# A nanobody against an Actinomycetes integrase

The surface we are looking at is part of an integrase from Actinomycetes. Our nanobody covers a patch where helices and loops meet, mixing hydrophobic side chains, charged groups and exposed backbone.

The target sequence: MAACKAVRGMTREELLALPVAVDLDTANKALTIGRSTGYALAKRGEYPVTVLKLGNAYRVVTEELHRLLGVTVGGGAGGTGLAA

The starting nanobody: QVQLVESGGGLVQAGGSLRLSCAVSGRTSSTISVGWFRQAPGKEREFVATIFWKVPIALYADSVKGRFTISRDTAKNMVFLQMNSLKIEDTALYYCAVKELGNREYLTSVLGYAYWGQGTQVTVSS

The predicted pose of the binder on its target:
């Protein structure tokens, strides 16, 4: 299963486990946006969260994904509040 | 746990406009997006447009881009689809649907949506 590269969507636990900043492919997975669509949105400045360009890489701040998707650290009754 | 009711469908001439409404009720805390899908007779249900629930950013199918606008009023729990420059091929039963956090299917896929309304018919005549 893990080797199947389930590349779309994330659970609350997976979202909380993300590093502080992620690449565009990871952000697309979190938002269940196809790779070509996500890239086109980023190029047009229409991506759902702020995209930072650092050198040749696009980066997305994980906190912005959390806010967009309604995920809060430490707030859930069943959650531990830690990354994963 | 979410209920959806569409309204605003009807008969309209080609080139005309129509505005669909979707009333969303129930618990929306896990809602990622609300989308519109449509199904013409004998065809599979297809993606039209979707809008993120927390931020009003939208995605559109290529066939409707530039003609349709999806919007939302989260204070009233409403989602709208403004349809301009309607074509005969836009004739279909239009459904609104909710995508929930944790679903791994694409934002633009029927399979990505868990809760559905009963649909509202749009008929475009020449």
């Amino acid at each position: 299963m893990a080797a199947c590269k389930a590349v779309r969507g994330m659970t609350r636990e997976e979202l909380l486990a993300l590093p502080v900043a992620v690449d565009l492919d990871t952000a697309n997975k979190a938002l269940t946006i196809g790779r070509s669509t996500g890239y086109a949105l980023a190029k047009r400045g229409e991506y759902p969260v702020t995209v930072l360009k650092l050198g040749n890489a696009y980066r997305v701040v994980t906190e912005e994904l959390h806010r967009l998707l309604g995920v809060t650290v430490g707030g859930g009754a069943g959650g531990t509040g830690l990354a994963a | 746990q979410v209920q959806l009711v569409e309204s605003g469908g009807g008969l309209v001439q080609a080139g005309g406009s129509l505005r669909l409404s979707c009333a969303v009720s129930g618990r929306t805390s896990s809602t990622i997006s609300v989308g519109w899908f449509r199904q013409a007779p004998g065809k599979e249900r297809e993606f039209v447009a979707t809008i993120f629930w927390k931020v009003p950013i939208a995605l559109y199918a290529d066939s409707v881009k530039g003609r349709f606008t999806i919007s939302r009023d989260t204070a009233k729990n409403m989602v709208f689809l403004q349809m301009n420059s309607l074509k005969i091929e836009d004739t279909a039963l239009y459904y609104c649907a909710v995508k929930e956090l944790g679903n791994r299917e694409y934002l633009t896929s029927v399979l990505g949506y868990a809760y559905w309304g009963q649909g509202t018919q749009v008929t475009v005549s020449s």

All structures and outcomes here come from computational prediction, and real binding may differ. Numbering runs sequentially along each chain, without an antibody scheme.

At the start, the binder's CDR1 touches target Leu69, and its CDR2 lies over Leu41, Pro48 and Leu68. CDR3 reaches target Arg8, Gly9, Glu14, Val71 and the loop from Thr32 to Gly34. Substitutions are always in the binder, and we compare each variant with the incumbent, the best design so far.

## Phe52Tyr and Gly102Pro

We begin with Phe52Tyr and Gly102Pro, together predicted to weaken binding sharply. In the incumbent, Phe52 rests on target Pro48 and Leu68, while Gly102 grazes Met10. Tyrosine brings a hydroxyl to a greasy patch and proline restricts CDR3, but with no reliable pose we cannot tell which matters.

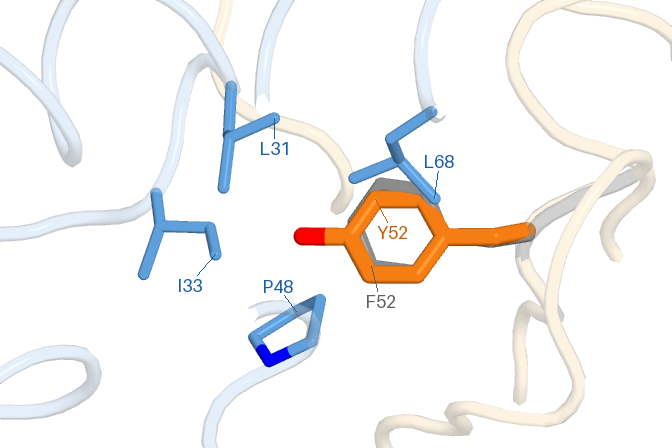
Phe52Tyr overlaid on the incumbent's pose near Leu31, Ile33, Pro48 and Leu68, with the old side chain gray, the new orange and the target blue. The close-ups each come from a single predicted structure, whose polar contacts are dashed; the text goes by what most predictions agree on, which may be fewer bonds.

## Ile32His and Leu107Ile

Ile32His with Leu107Ile is predicted to weaken binding, and the complex becomes uncertain. Binder Ile32 normally leans on target Leu69, which may suit polar histidine less. Leu107 hydrogen-bonds through its backbone to target Thr32 and touches Ile33, a fit that isoleucine's earlier branch could disturb.

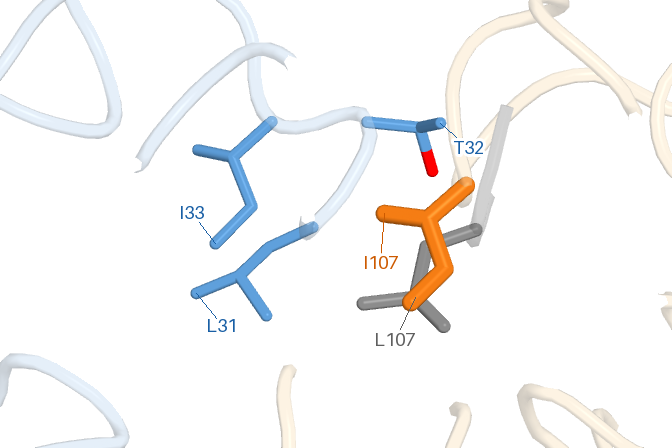
Leu107Ile beside target Leu31, Thr32 and Ile33.

## Phe52Tyr, Ile57Val and Glu105Ser

Combine Phe52Tyr, Ile57Val and Glu105Ser, and predicted binding weakens greatly. Residues 52 and 57 both cover target Pro48 in the incumbent, and serine cannot reproduce Glu105's salt bridge with target Arg8. No dependable structure emerges to separate these effects.

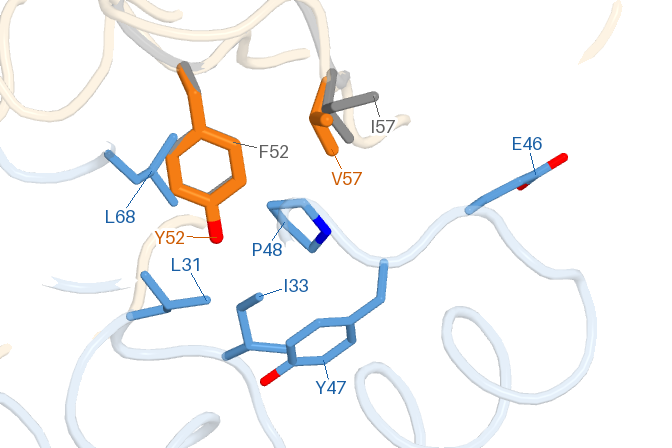
Phe52Tyr and Ile57Val overlaid on the incumbent's pose around target Pro48 and Leu68.

## Lys99Arg and Arg104Tyr

Lys99Arg plus Arg104Tyr is predicted to weaken binding severely, leaving the placement unresolved. Lys99 lies against target Thr32. Arg104 hydrogen-bonds with target Arg8 and Gly9 and forms a salt bridge with Glu14. Tyrosine lacks the charge for that bridge, one plausible cost.

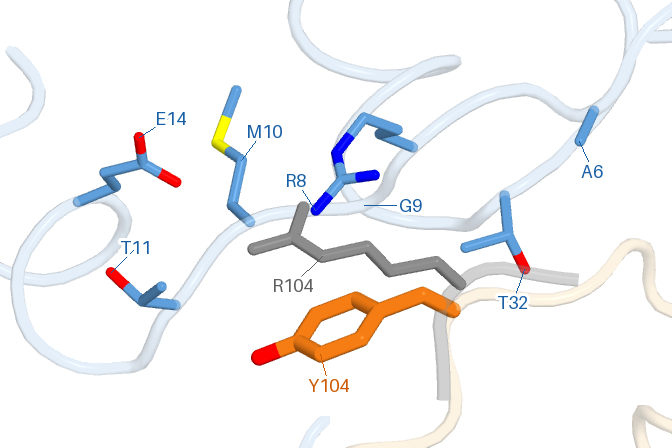
Arg104Tyr near target Arg8, Gly9 and Glu14.

## Lys54Arg, Leu59Pro and Asn103Pro

With Lys54Arg, Leu59Pro and Asn103Pro, the model expects much weaker binding and offers no trustworthy pose. Originally Lys54 meets target Leu68, Leu59 meets Leu41, and Asn103 skims Gly9 and Thr32. Arginine keeps the charge, whereas each proline removes a backbone hydrogen-bond donor and might distort its loop.

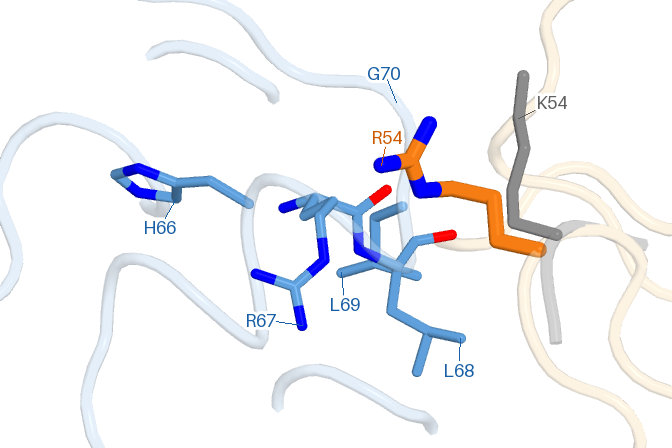
Lys54Arg overlaid on the incumbent's pose by target Arg67, Leu68 and Gly70.

## Phe52Glu and Leu101Ile

Phe52Glu and Leu101Ile are predicted to weaken binding drastically. We have no firm pose, but glutamate would put a charge against target Pro48 and Leu68, which offer it no partner. That seems likelier to hurt than reshaping Leu101, which contacts target Val71.

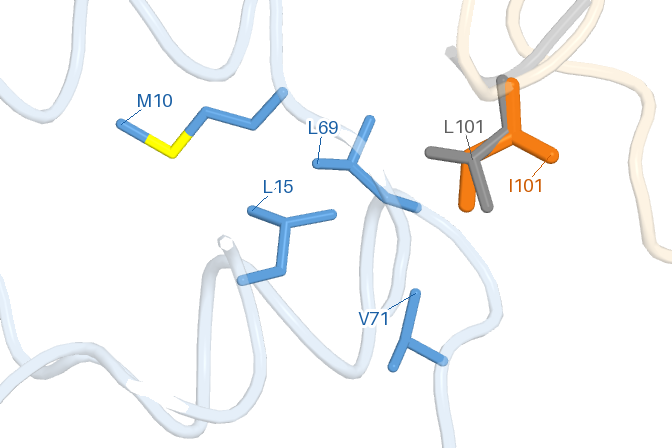
Leu101Ile overlaid on the incumbent's pose among target Met10, Leu15, Leu69 and Val71.

## Ser29Leu, Ile57Thr and Lys99Gly

Next come Ser29Leu, Ile57Thr and Lys99Gly, and predicted binding is far weaker, with no settled arrangement. Ser29 has no stable target contact to lose. Threonine, however, offers target Pro48 less hydrophobic surface, and glycine removes the side chain that meets target Thr32.

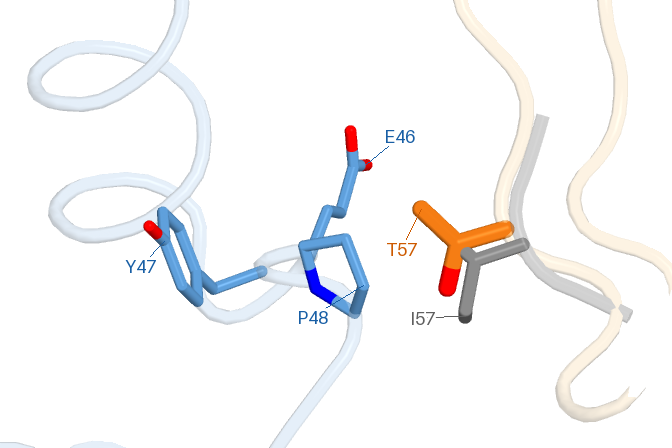
Ile57Thr next to target Glu46, Tyr47 and Pro48.

## Phe52Met and Arg104Trp

For Phe52Met with Arg104Trp, the prediction is a steep weakening of binding. Methionine is hydrophobic but lacks a flat ring for target Pro48 and Leu68, and tryptophan cannot pair with Glu14 as arginine does. Either could explain why the model finds no convincing complex.

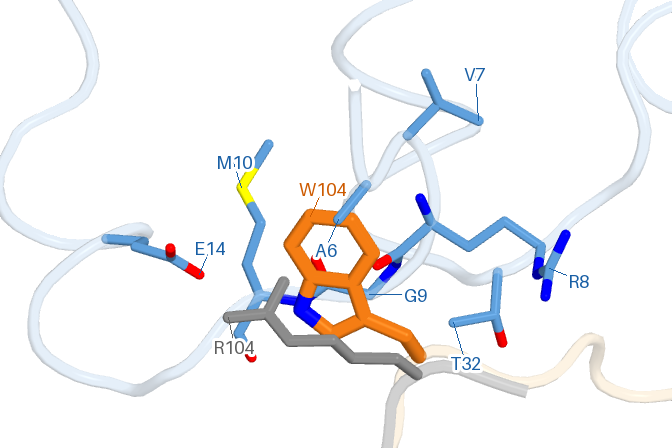
Arg104Trp overlaid on the incumbent's pose near target Arg8, Gly9 and Glu14.

## Leu59Ile and Gly102Tyr

Leu59Ile and Gly102Tyr are predicted to weaken binding. Isoleucine keeps the contact with target Leu41. Tyrosine loses glycine's faint touch on Met10 and finds no steady replacement, while binder Leu101 gains target Leu69. These contacts do not explain the decline.

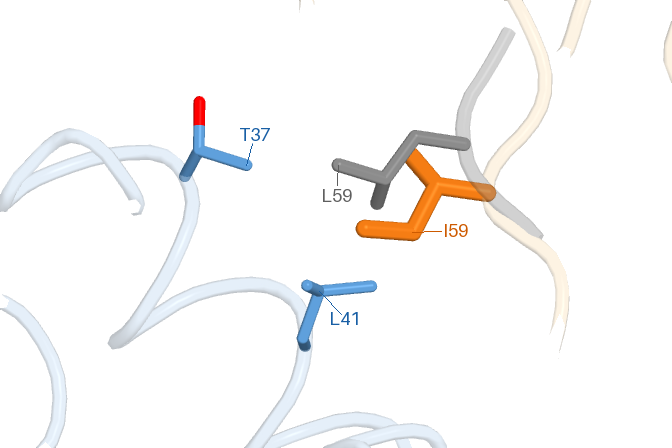
Leu59Ile with target Thr37 and Leu41.

## Lys99Arg and Gly102Pro

Pairing Lys99Arg with Gly102Pro weakens predicted binding heavily, and the pose is unreliable. A bulkier charged group may crowd target Thr32, or CDR3 may need glycine's flexibility near Met10. Both substitutions have appeared before, but neither alone.

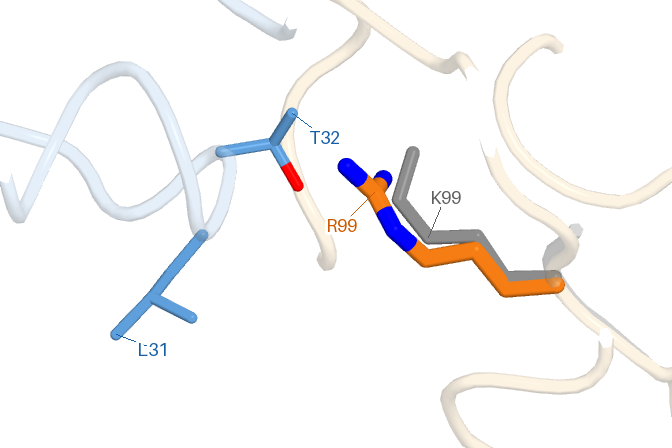
Lys99Arg overlaid on the incumbent's pose beside target Leu31 and Thr32.

## Phe52Trp and Thr108Asp

Phe52Trp with Thr108Asp is predicted to strengthen binding. Tryptophan keeps target Pro48 and Leu68 and extends to Leu31, so its broader ring probably fills this hydrophobic patch better. Residue 108 makes no steady contact before or after, though an indirect contribution remains possible. We carry both substitutions forward in the new incumbent.

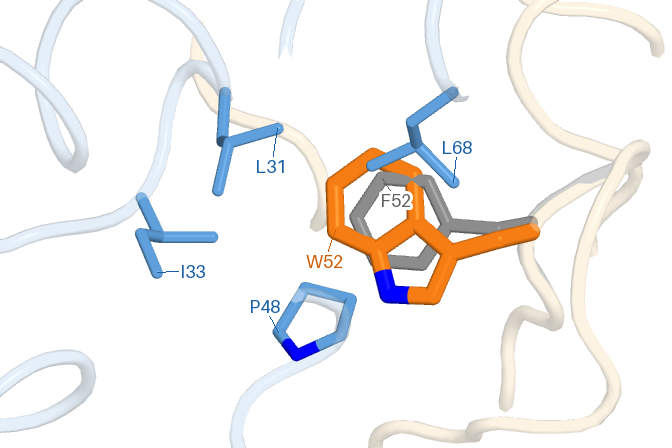
Phe52Trp among target Leu31, Ile33, Pro48 and Leu68.

## Glu105Tyr and Tyr106Gly

Glu105Tyr and Tyr106Gly together weaken binding in the prediction. In this incumbent, Glu105 only brushes target Thr32, and tyrosine does the same. Glycine gives up Tyr106's packing on target Ile33 and Gly34, merely skimming Arg8 and Thr32. That loss probably outweighs binder Arg104's new contact with target Val7.

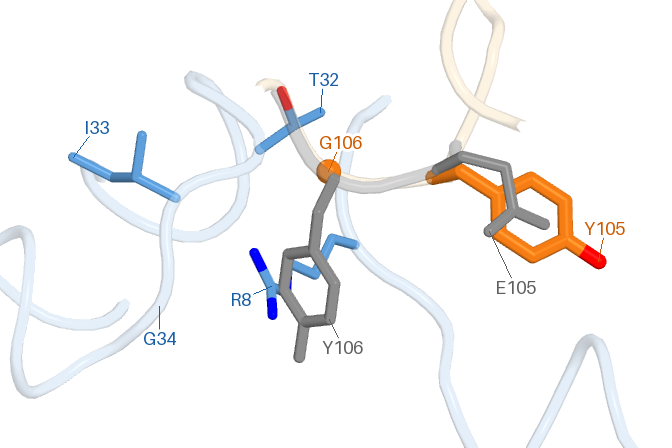
Tyr106Gly and Glu105Tyr near target Arg8, Thr32, Ile33 and Gly34.

## Ile32Phe, Lys54Gln and Tyr106Phe

The trio Ile32Phe, Lys54Gln and Tyr106Phe is predicted to weaken binding substantially. Binder Phe32 adds target Leu31 to Leu69, Gln54 stays on Leu68, and Phe106 keeps Ile33 while trading Gly34 for Arg8. Binder Leu59 loses target Thr37. Such modest shifts leave the large drop unexplained.

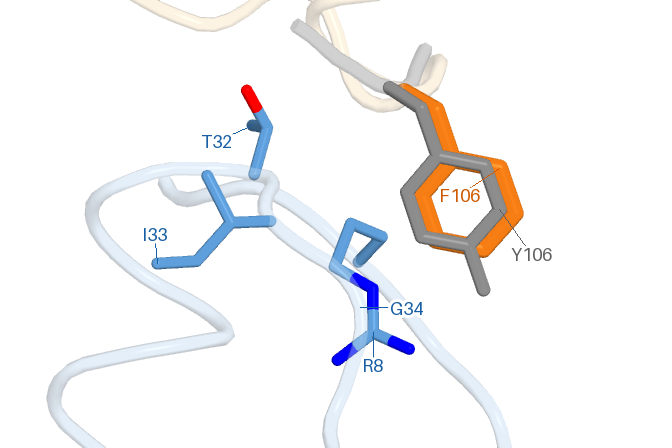
Tyr106Phe by target Arg8, Ile33 and Gly34.

## Arg104Tyr, Glu105Asn and Leu107Val

Under Arg104Tyr, Glu105Asn and Leu107Val, predicted binding weakens. Tyr104 makes a backbone hydrogen bond with target Arg8 and reaches Met10, but the Glu14 salt bridge and Gly9 hydrogen bond disappear. Asn105 remains peripheral. Val107 keeps its backbone bond to target Thr32 yet falls short of Ile33. The losses at both 104 and 107 may contribute.

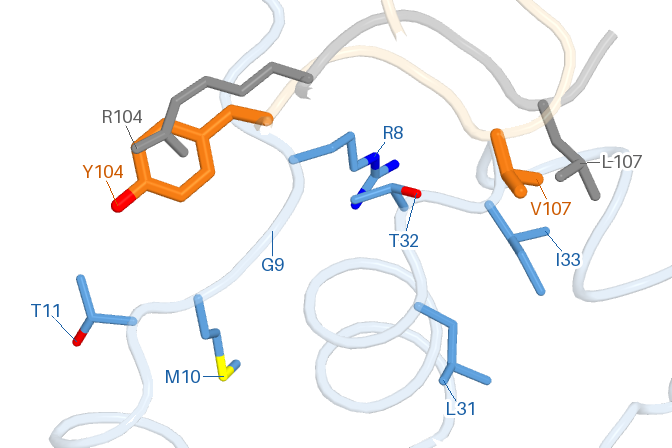
Arg104Tyr and Leu107Val along target Arg8, Gly9, Thr32 and Ile33.

## Leu101Phe, Tyr106Ile and Leu107Val

Leu101Phe, Tyr106Ile and Leu107Val are predicted to weaken binding. Phe101 firms up glancing contacts with target Arg12, Leu15 and Val71, and binder Leu59 picks up Leu41. However, Ile106 shifts from target Ile33 and Gly34 to Thr32, Val107 also leaves Ile33, and Arg104's bridge to Glu14 breaks. The added packing apparently cannot compensate.

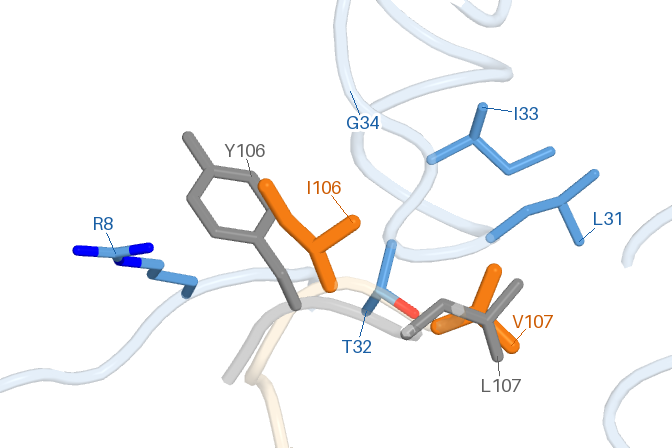
Tyr106Ile and Leu107Val near target Thr32, Ile33 and Gly34.

## Thr31Ile, Ile32Val and Lys54Arg

Thr31Ile, Ile32Val and Lys54Arg are predicted to strengthen binding greatly. Binder residue 31 still has no stable contact, and Val32 retains target Leu69. Arg54 keeps lysine's packing on target Leu68, adds a hydrogen bond to its backbone and reaches Gly70. Arginine's long, donor-rich side chain seems suited to this helix end, so the prolines probably account for its earlier poor showing.

Elsewhere, binder Leu59 gains target Leu41, and the backbones of Arg104 and Leu107 add hydrogen bonds to target Arg8 and Thr32, respectively. We cannot credit one substitution, and all three pass into the new incumbent.

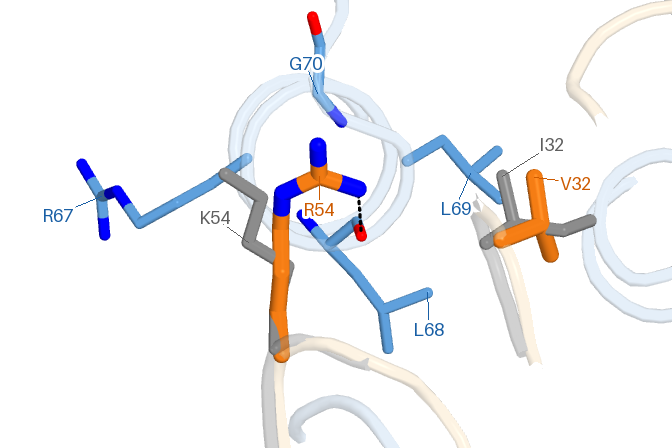
Lys54Arg and Ile32Val beside target Leu68, Leu69 and Gly70.

## Ile57Asp and Tyr106Ile

Ile57Asp with Tyr106Ile is predicted to weaken binding markedly, without a credible pose. Aspartate would replace hydrophobic cover on target Pro48 with a charge. Tyr106 now hydrogen-bonds to target Arg8 and lies against Arg8 and Ile33, a dual role isoleucine seems unlikely to fill.

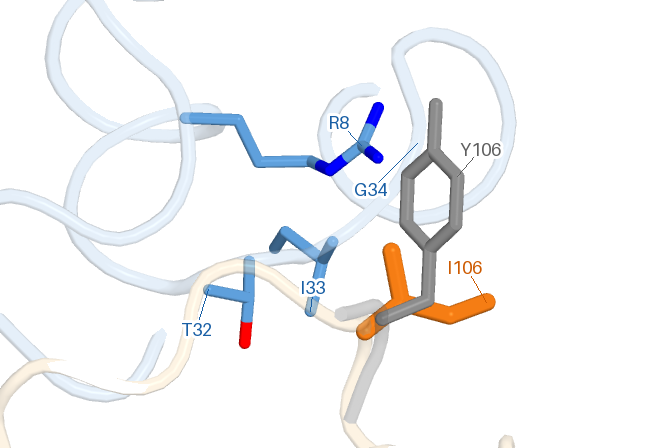
Tyr106Ile overlaid on the incumbent's pose near target Arg8 and Ile33.

## Val32Pro, Ile57Tyr and Lys99Ile

Introduce Val32Pro, Ile57Tyr and Lys99Ile, and the model expects far weaker binding. The original side chains touch target Leu69, Pro48 and Thr32, respectively. Proline may bend CDR1, and the other replacements may fit poorly, but the complex is too uncertain to say.

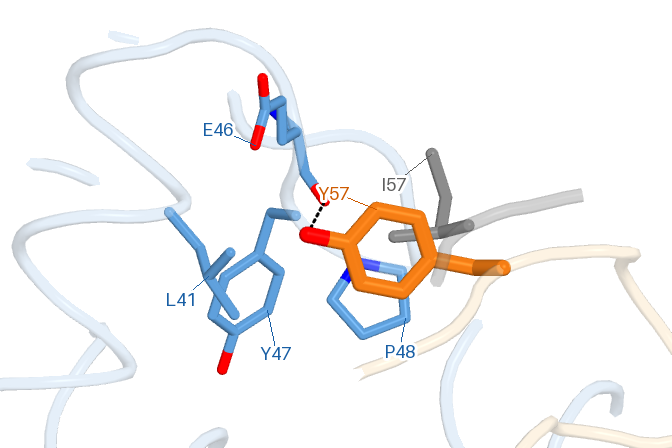
Ile57Tyr near target Leu41, Glu46, Tyr47 and Pro48.

## Arg54Ser and Tyr106Arg

Arg54Ser and Tyr106Arg are predicted to weaken binding considerably. Serine preserves the packing and backbone hydrogen bond at target Leu68 but loses Gly70. Arg106 gives up Ile33 and the hydrogen bond to target Arg8, placing positive charge beside positive charge, which probably repels. Binder Leu101 also loses target Arg12, and Arg104 loses its backbone bond to Arg8.

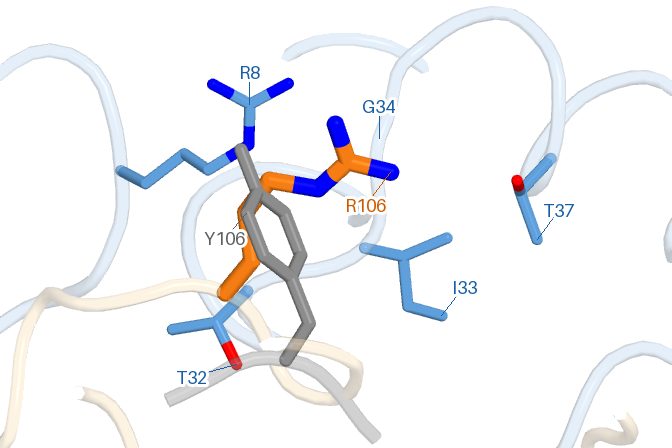
Tyr106Arg with target Arg8, Thr32 and Ile33.

## The resulting design

The best design overall carries Thr31Ile, Ile32Val, Phe52Trp, Lys54Arg and Thr108Asp. It is predicted to bind far more strongly than the start, with a confidently modelled interface.

Its sequence: QVQLVESGGGLVQAGGSLRLSCAVSGRTSSIVSVGWFRQAPGKEREFVATIWWRVPIALYADSVKGRFTISRDTAKNMVFLQMNSLKIEDTALYYCAVKELGNREYLDSVLGYAYWGQGTQVTVSS

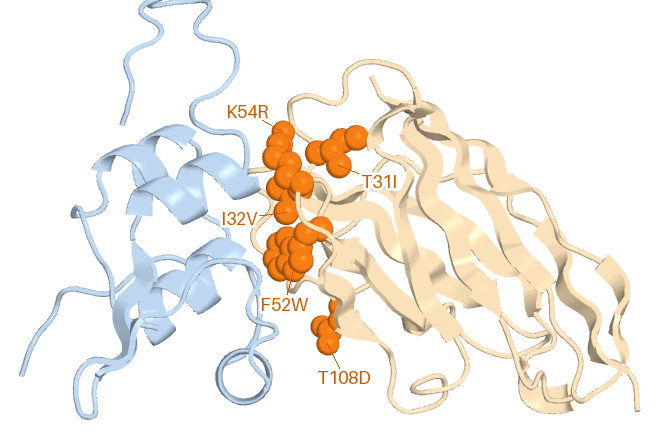
The final complex, with the target pale blue, the binder pale orange and side chains that differ from the start as orange spheres.

## What this target wants

Since substitutions always come in groups, these preferences are inferences. The predictions favor a broad aromatic, tryptophan, at binder position 52, covering target Leu31, Ile33, Pro48 and Leu68. Around it they favor aliphatic side chains: Val32 on target Leu69, Val55 and Ile57 on Pro48, and Leu59 on Thr37 and Leu41. Arginine at 54 reaches both the Leu68 backbone and Gly70.

In CDR3, they favor Arg104 for target Glu14 and the Arg8 and Gly9 backbone, and Tyr106 for Arg8 and Ile33. Leu107 pairs its backbone with target Thr32 while being long enough to reach Ile33. Lys99 on target Thr32 and Leu101 on Arg12 and Val71 complete the interface.

The predictions disfavor acids facing target Pro48, positive charge at binder position 106, aromatics at 104, shorter side chains at 106 or 107, and new prolines in the binding loops.